The target was the hydrogenase maturation factor HypA, from Actinomycetota: MHELALCRSIARIAEQHRAGRGVERVGVRLGALRQAVPEALERCWSVVTRGTGLAGSALVFEIVPLVVRCTACGSRTRLREVWLRCDACGSVDVDVVAGDEFVLTYLDLADDAGCAVDAGRAARPGGGH

The starting binder was a nanobody, numbered sequentially along its chain: QVQLVESGGGSVQAGGSLRLSCAASGVTSNIYQMGWFRQAPGKQREFVAAIMVRSGSTYYADSVKGRFTITRDNAKNTMYLQMDSLKPEDTAVYYCNATSLSVFEPAKKYWGQGTQVTVSS

The two are predicted to dock like this:
């Protein structure tokens, strides 16, 4: 199940950034090309995080639509199917310009009103031991 | 990185058959789709066939439907193109292509070196 592998990857990054703090929410930007099902990701998340400092946290998703640019004609196409092609000219020589993202965008930490994970800045704001 | 090596090209009479192979090596676990393209002298490279690794769904150019069959052996990381009822207009260099989608990286495309197919009338 690729949703389980994605959740393991998210959990590894969240562990690195939480600095021992509890986590309430994990924000993730996911491209449509990843073909992840949100409900399956949520189930896999509860399994992966059980017994860890991430237990009880929620995944929050932003899904990015799949957009390709044709190298033959330059046209951009928003694709609903995962088969990569240009709708204008029929070429399959395309570059992905959006929809291949897999980015942890924020962590909300439990000891505080939430900290953004912007370039790895999930930290305890002044209140720790 | 992924390396792709085509084989099985050659010369054949019209109406004959050939089977192309594309072996993938390197970091192959994230290959999302594979395909065949061809380029005849003086023409643009054109799509022939593709296979989605996860679903096994296949796609064909109209010019080859019913004559060509794409398959993949997941255990060997090898894709095949069975070409039947070959015509002189099928003469081209055939290229293998793969797209990978690794965690945390953008989609990447890889191309093989090509294998020549020549169909005599």

All structures and effects on binding were computed rather than measured, so they could be mistaken.

The first candidate changed the binder's Ala107 to Val, in the CDR3 loop. The alanine rested against the target's Val96 and made a backbone hydrogen bond to Asp100. With this swap, the predicted hold on the target tightened. Valine kept those contacts and also pressed against Asp100, probably because its two extra methyl groups filled spare room. This candidate became the template, the best design so far, on which further swaps were made and against which they were judged.

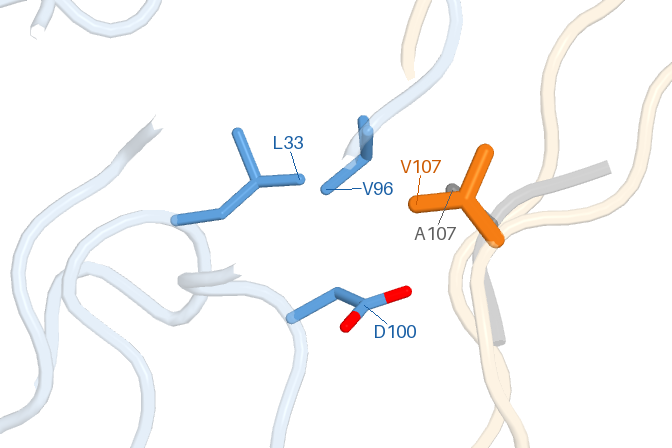
Ala107 to Val, with the old side chain in gray, the new one in orange, and the target's Leu33, Val96 and Asp100 in blue. Dashes in these pictures mark polar contacts in a single prediction; the text counts only contacts that most of the models share.

In the same loop came Glu105 to Asp. The glutamate made a backbone hydrogen bond to the target's Arg34. In this binder, the swap was predicted to reduce binding, and the template stayed. The variant could not be placed reliably on the target, so the contacts did not explain why a shorter side chain of the same charge should matter.

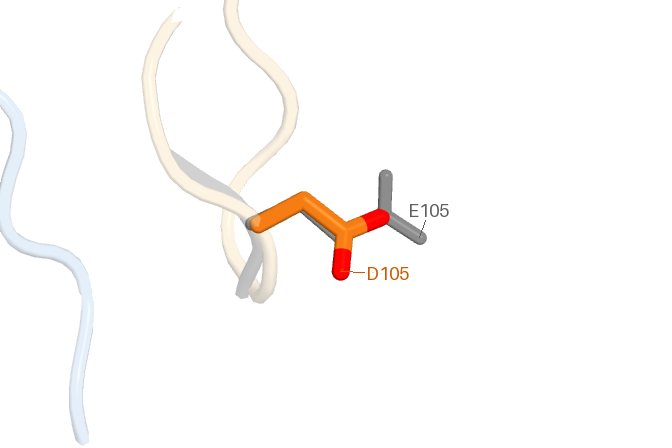
Glu105 to Asp, with the variant laid onto the template's pose.

The next candidate combined Thr58 to Leu in CDR2 with Leu101 to Met and Phe104 to Lys in CDR3. Thr58 had no steady partner, Leu101 touched the target's Leu33 and Arg34, and Phe104 lay against its Ser9, Ile13 and Phe102. The modelled variant seemed to bind far less strongly than the template and was dropped. Its position was uncertain. Putting a charge where a ring had met largely nonpolar neighbours may have been costly, but no single swap could be blamed.

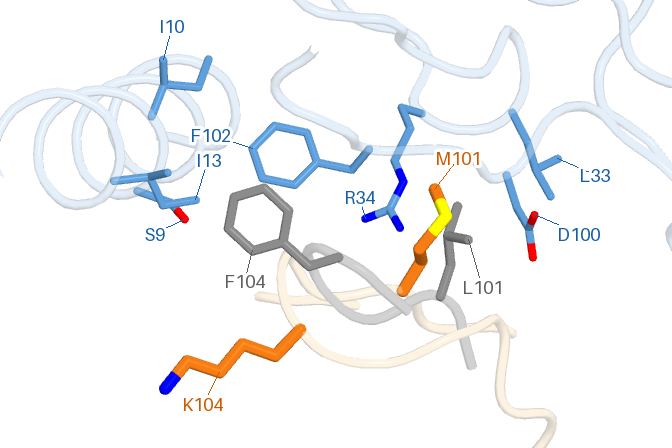
Leu101 to Met and Phe104 to Lys, near the target's Ser9, Ile13, Leu33, Arg34 and Phe102.

Over in CDR1 came Tyr32 to Arg. The tyrosine sat against the target's Leu33 and Leu84 and hydrogen-bonded to the backbone of Val82. With arginine, the computed hold loosened, so tyrosine stayed. Arg32 made hydrogen bonds to the target's Gln35 and the backbone of Leu33. The binder's Gln33 also picked up the target's Leu84, while Val107 traded packing against Asp100 for Leu33. These gains apparently did not repay the loss of an aromatic ring against two leucines.

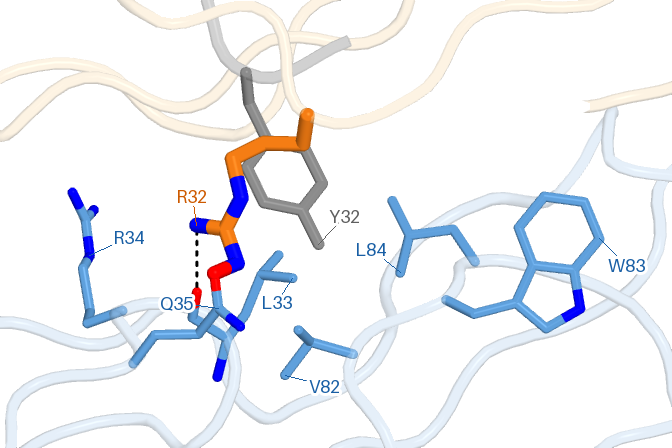
Tyr32 to Arg, with the target's Leu33, Gln35, Val82 and Leu84.

Then Leu101 to Met was tried alone, where leucine touched the target's Leu33 and Arg34. The swap reduced predicted binding and was set aside. No dependable structure emerged, though a flexible, unbranched methionine may have fitted this patch less snugly. The loss was smaller than for the earlier triple swap, suggesting that its other changes had added to the damage.

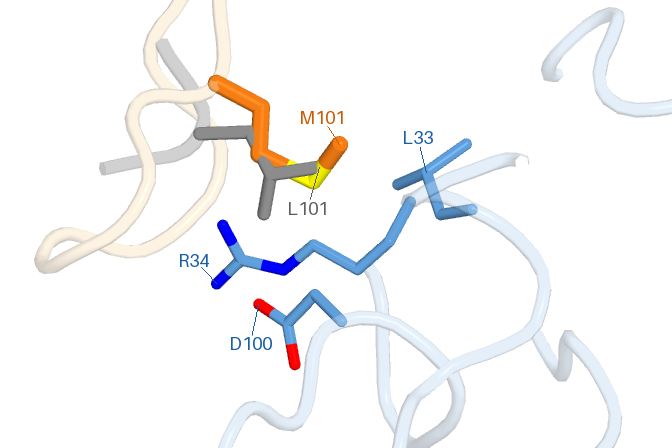
Leu101 to Met, beside the target's Leu33, Arg34 and Asp100.

Next was Phe104 to Trp, enlarging the CDR3 ring that met the target's Ser9, Ile13 and Phe102. In the prediction, this variant seemed to bind less strongly than the template, and it was not kept. Tryptophan touched the same residues, while the binder's Ala50 lost contact with the target's Trp83. The extra bulk found no new partner and may have disturbed how the rest of the nanobody sat.

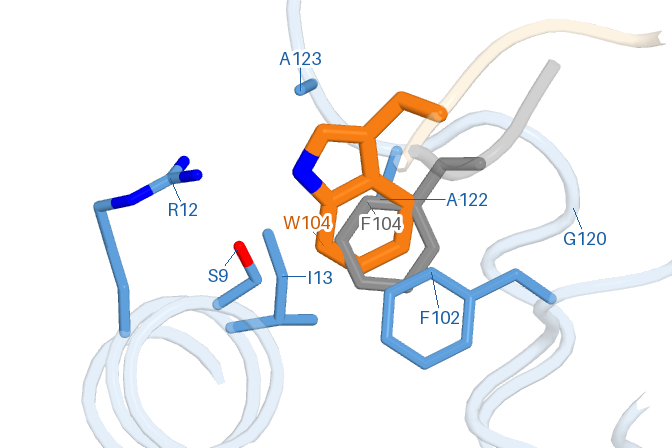
Phe104 to Trp, among the target's Ser9, Arg12, Ile13 and Phe102.

Another candidate joined Tyr59 to Ile in CDR2 with Phe104 to Asn and Lys109 to Leu in CDR3. Tyr59 leaned on the target's Trp83, and Phe104 on its Ser9, Ile13 and Phe102. Lys109 formed salt bridges with the target's Asp93 and Asp95 and a hydrogen bond to the backbone of Val94. With these swaps, the predicted hold loosened greatly, and the template stood. The new contacts were uncertain. Leucine could not have kept the salt bridges, and two aromatic rings were gone as well, but the costs could not be separated.

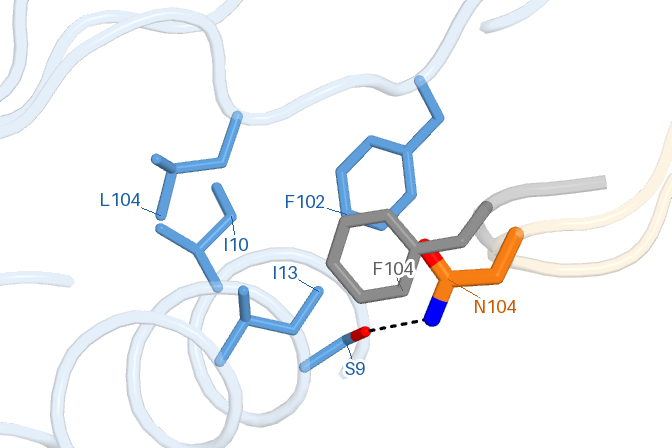
Phe104 to Asn, with the target's Ser9, Ile10, Ile13 and Phe102.

Leu101 to Lys followed, again at the CDR3 position touching the target's Leu33 and Arg34. In this binder, the swap sharply reduced computed binding and was discarded. There was no trustworthy pose to inspect. Plausibly, a positive charge was a poor neighbour for both the nonpolar leucine and the positively charged arginine.

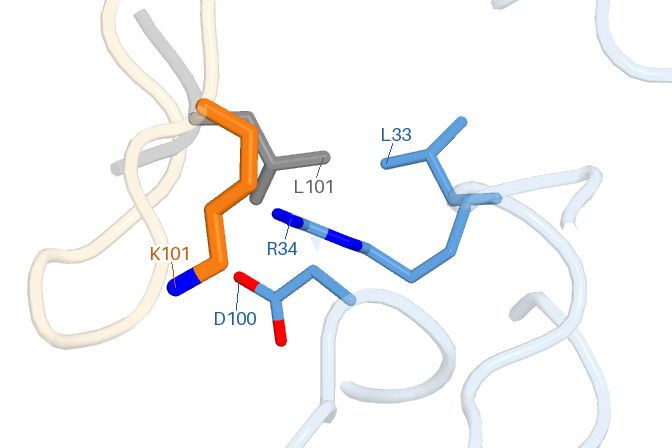
Leu101 to Lys, beside the target's Leu33, Arg34 and Asp100.

Further along CDR3 came Val107 to Lys. Valine nestled against the target's Val96 and Asp100, with a backbone hydrogen bond to the latter. The modelled variant appeared to bind far less strongly than the template, so valine remained. It could not be positioned with confidence. Despite the acidic residues nearby, this site seemed to suit a compact nonpolar group much better than a long, charged one.

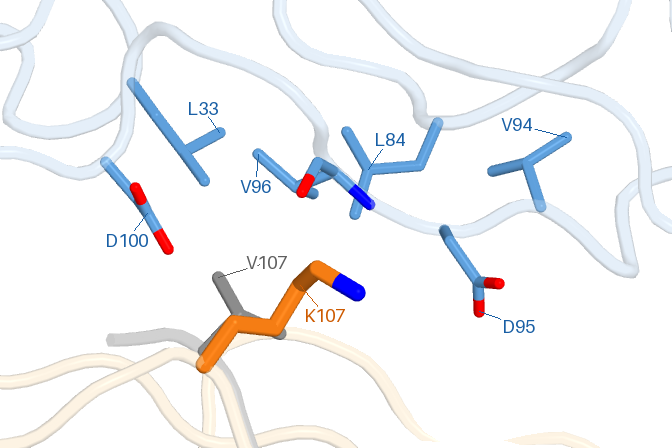
Val107 to Lys, laid onto the template's pose, near the target's Val94, Asp95, Val96 and Asp100.

The next candidate made three CDR3 swaps: Ser102 to Asp, Val103 to Ile and Glu105 to Gly. Ser102 and Glu105 made backbone hydrogen bonds to the target's Arg34, and Val103 touched its Phe102. With these swaps, the predicted hold was essentially unchanged, and the template was retained. Those contacts survived, and Ile103 added a backbone hydrogen bond to Arg34. Bonds made through the backbone need no particular side chain, which may explain the tolerance, although the earlier loss with Asp105 showed it had limits.

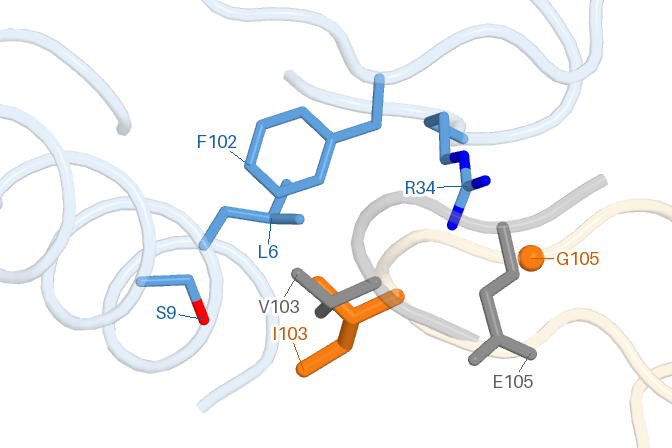
Val103 to Ile and Glu105 to Gly, with the target's Leu6, Ser9, Arg34 and Phe102.

Then came Phe104 to Ile, replacing the ring that lay on the target's Ser9, Ile13 and Phe102. This swap was predicted to reduce binding and was left behind. Isoleucine reached only Phe102, and the binder's Tyr32, Leu101 and Val103 all lost some packing, although its Gln33 and Phe37 gained some. A side chain branched right beside the backbone may have been an awkward shape here.

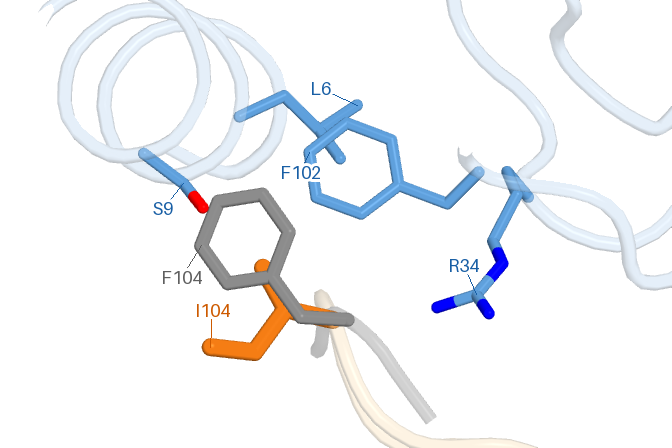
Phe104 to Ile, with the old binder laid onto the new pose, near the target's Leu6, Ser9, Arg34 and Phe102.

Leu101 to Trp came next, where leucine still touched the target's Leu33 and Arg34. By prediction, this variant bound more strongly than the template, and it took over that role. The pose shifted, with tryptophan lying against the target's Leu33, Val82 and Leu84. Its broad, rigid ring probably covered this nonpolar patch as leucine, methionine and lysine could not. The binder's Gln33 gained packing and a hydrogen bond at the target's Leu84, and Phe37 reached the target's Asp93, while the binder's Tyr32, Ala50 and Val103 gave up contacts.

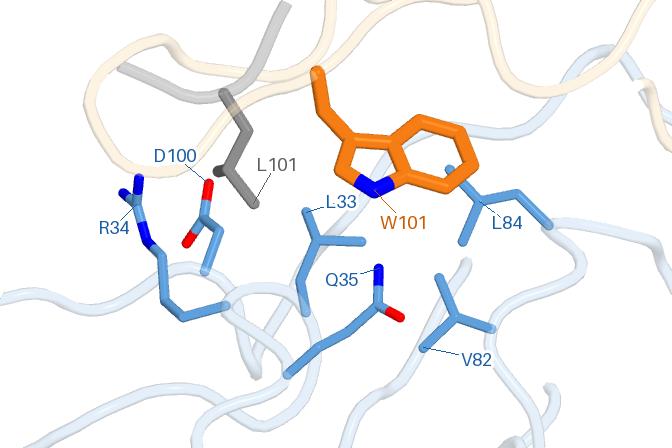
Leu101 to Trp, among the target's Leu33, Arg34, Val82 and Leu84.

On that template, Met52 to Asn and Tyr59 to Phe in CDR2 accompanied Val103 to Met in CDR3. Met52 touched the target's Trp83, and Tyr59 its Trp83, Arg85 and Gly90. Val103 now met the target's His2 and Leu6, with a backbone hydrogen bond to Arg34. With these swaps, the computed hold tightened, and all three were carried forward. Each position kept its partners, and Met103 also reached the target's Ala5. Its longer reach along that helix may have helped, but the credit belonged to the combination.

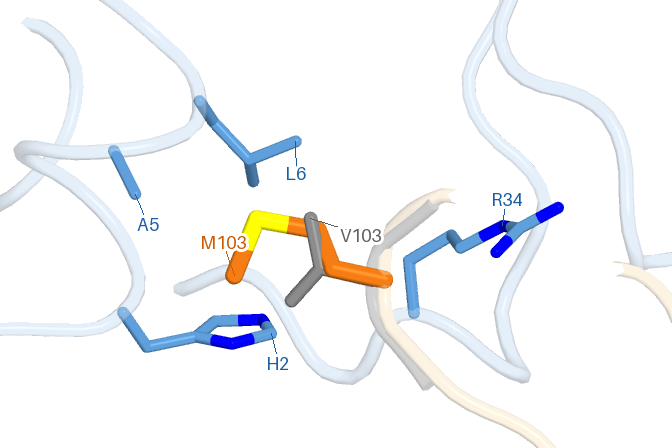
Val103 to Met, with the target's His2, Ala5, Leu6 and Arg34.

The following candidate carried Ser100 to Tyr, Trp101 to Leu and Met103 to Leu, all in CDR3. Ser100 had no lasting contact, Trp101 touched the target's Leu33, Gln35 and Val82, and Met103 lay along its His2, Ala5 and Leu6. Together, the swaps reduced predicted binding, and none was kept. Tyr100 found no steady partner, Leu101 touched only Leu33, and Leu103 lost Ala5 while keeping the backbone bond to Arg34. Thinner CDR3 packing likely outweighed contacts regained by the binder's Tyr32 and Ala50.

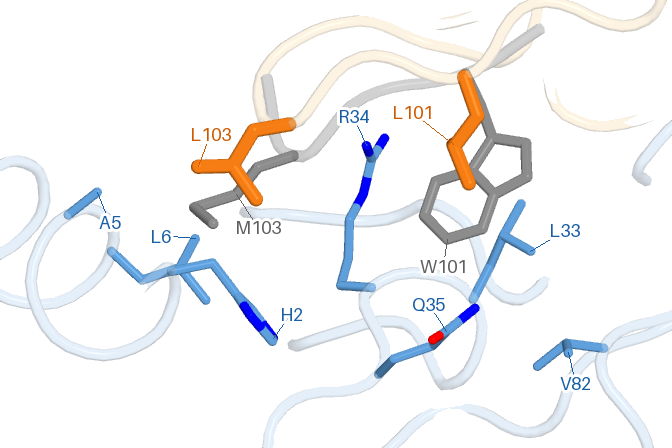
Trp101 to Leu and Met103 to Leu, near the target's His2, Ala5, Leu6, Leu33, Gln35 and Val82.

Back in CDR2 came Ser57 to Arg, where serine rested on the target's Trp83. The modelled variant seemed to bind about as strongly as the template, which stayed in place. Arginine kept Trp83 and formed a salt bridge with the target's Glu81, but the binder's Phe104 lost touch with the target's Ser9 and Phe102. The changes may have cancelled, or the bridge may have offered little over leaving both charges in water.

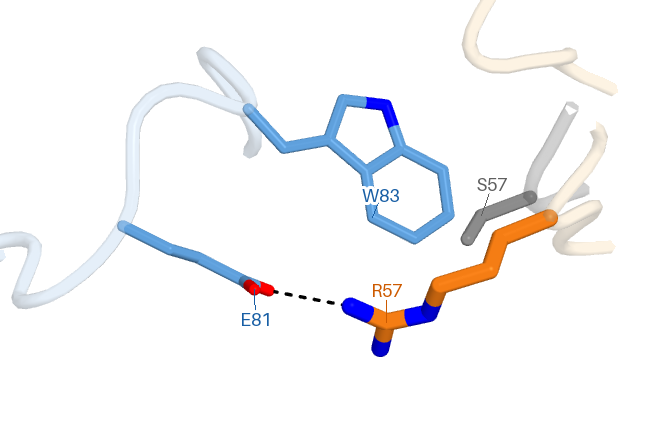
Ser57 to Arg, beside the target's Glu81 and Trp83.

Then came Phe104 to Leu. By now this CDR3 ring lay against the target's Ala5, Ser9 and Phe102. With leucine, the predicted hold tightened, and the candidate became the template. Leu104 settled against the target's His2, Ala5 and Leu6, while its neighbour Met103 exchanged Ala5 for Glu3 and Ala36. The binder's Val107 regained its backbone bond to the target's Asp100 and lost Leu84. Leucine, branching farther out than isoleucine, may have fitted the helix better, though isoleucine and tryptophan had been tried before the pose shifted.

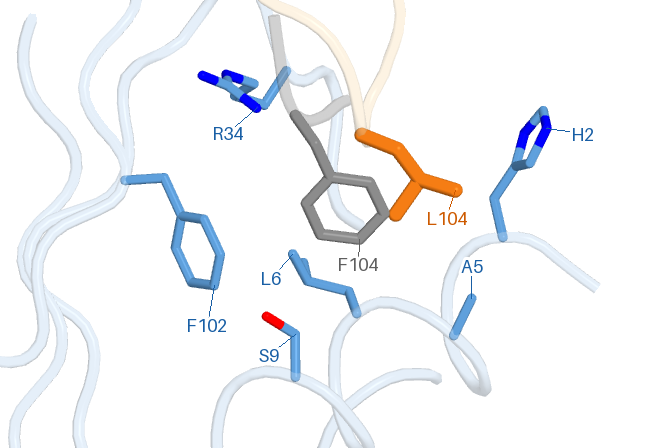
Phe104 to Leu, with the target's His2, Ala5, Leu6, Ser9 and Phe102.

Nearby in CDR3 came Ser102 to Asn, where serine only grazed the target's Arg34. In this binder, the swap was predicted to reduce binding, so serine stayed. Asparagine likewise just brushed Arg34, while the binder's Val107 moved its packing from the target's Asp100 to Leu84. These small differences did not clearly explain the loss.

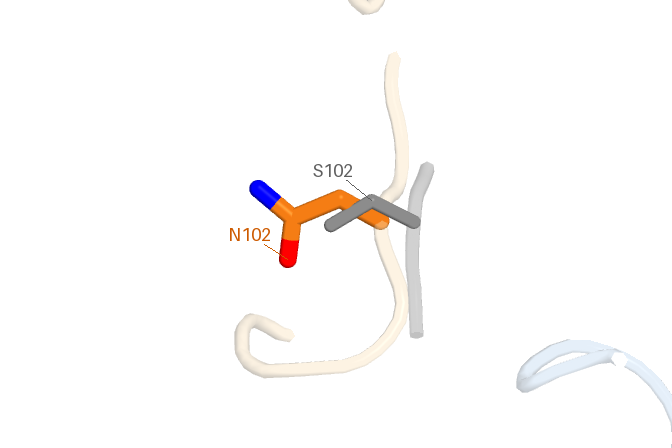
Ser102 to Asn, seen in close-up.

The best design overall thus carried Met52 to Asn, Tyr59 to Phe, Leu101 to Trp, Val103 to Met, Phe104 to Leu and Ala107 to Val. Its interface was modelled with confidence, and it was predicted to bind far better than the starting nanobody.

Its sequence was: QVQLVESGGGSVQAGGSLRLSCAASGVTSNIYQMGWFRQAPGKQREFVAAINVRSGSTFYADSVKGRFTITRDNAKNTMYLQMDSLKPEDTAVYYCNATSWSMLEPVKKYWGQGTQVTVSS

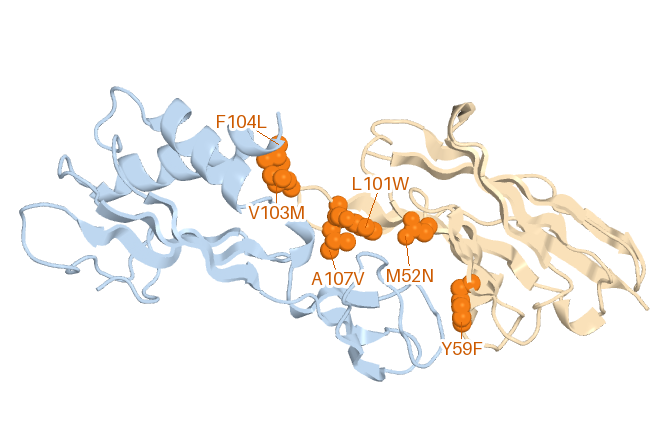
The whole final complex, with the target in pale blue, the binder in pale orange, and the side chains that differ from the start as orange spheres.

So what did this target want from a binder? The predictions favored well-fitted nonpolar side chains in CDR3. That meant a broad aromatic at 101 over the target's Leu33, Val82 and Leu84, a compact valine at 107 against its Val96 and Asp100, and leucine at 104 on the helix bearing its His2, Ala5 and Leu6. Methionine at 103 shared that helix and bonded through the backbone to Arg34, though it was never tested alone.

Around this core, the favored design surrounded the target's Trp83 with Gln33, Asn52, Ser57 and Phe59. Its framework aromatics Phe37, Phe47 and Trp111 covered the target's stretch from Gly90 to Asp93, and its Lys109 supplied a positive charge for the target's Asp93 and Asp95.

The predictions argued most strongly against lysine at 101 or 107, and against the combinations that put a polar residue at 104. They also disfavored arginine at 32, methionine at 101, tryptophan or isoleucine at 104, asparagine at 102 and aspartate at 105. On the whole, they rewarded side chains that matched the shape of the target's nonpolar patches more than ones that simply added a hydrogen bond or a salt bridge.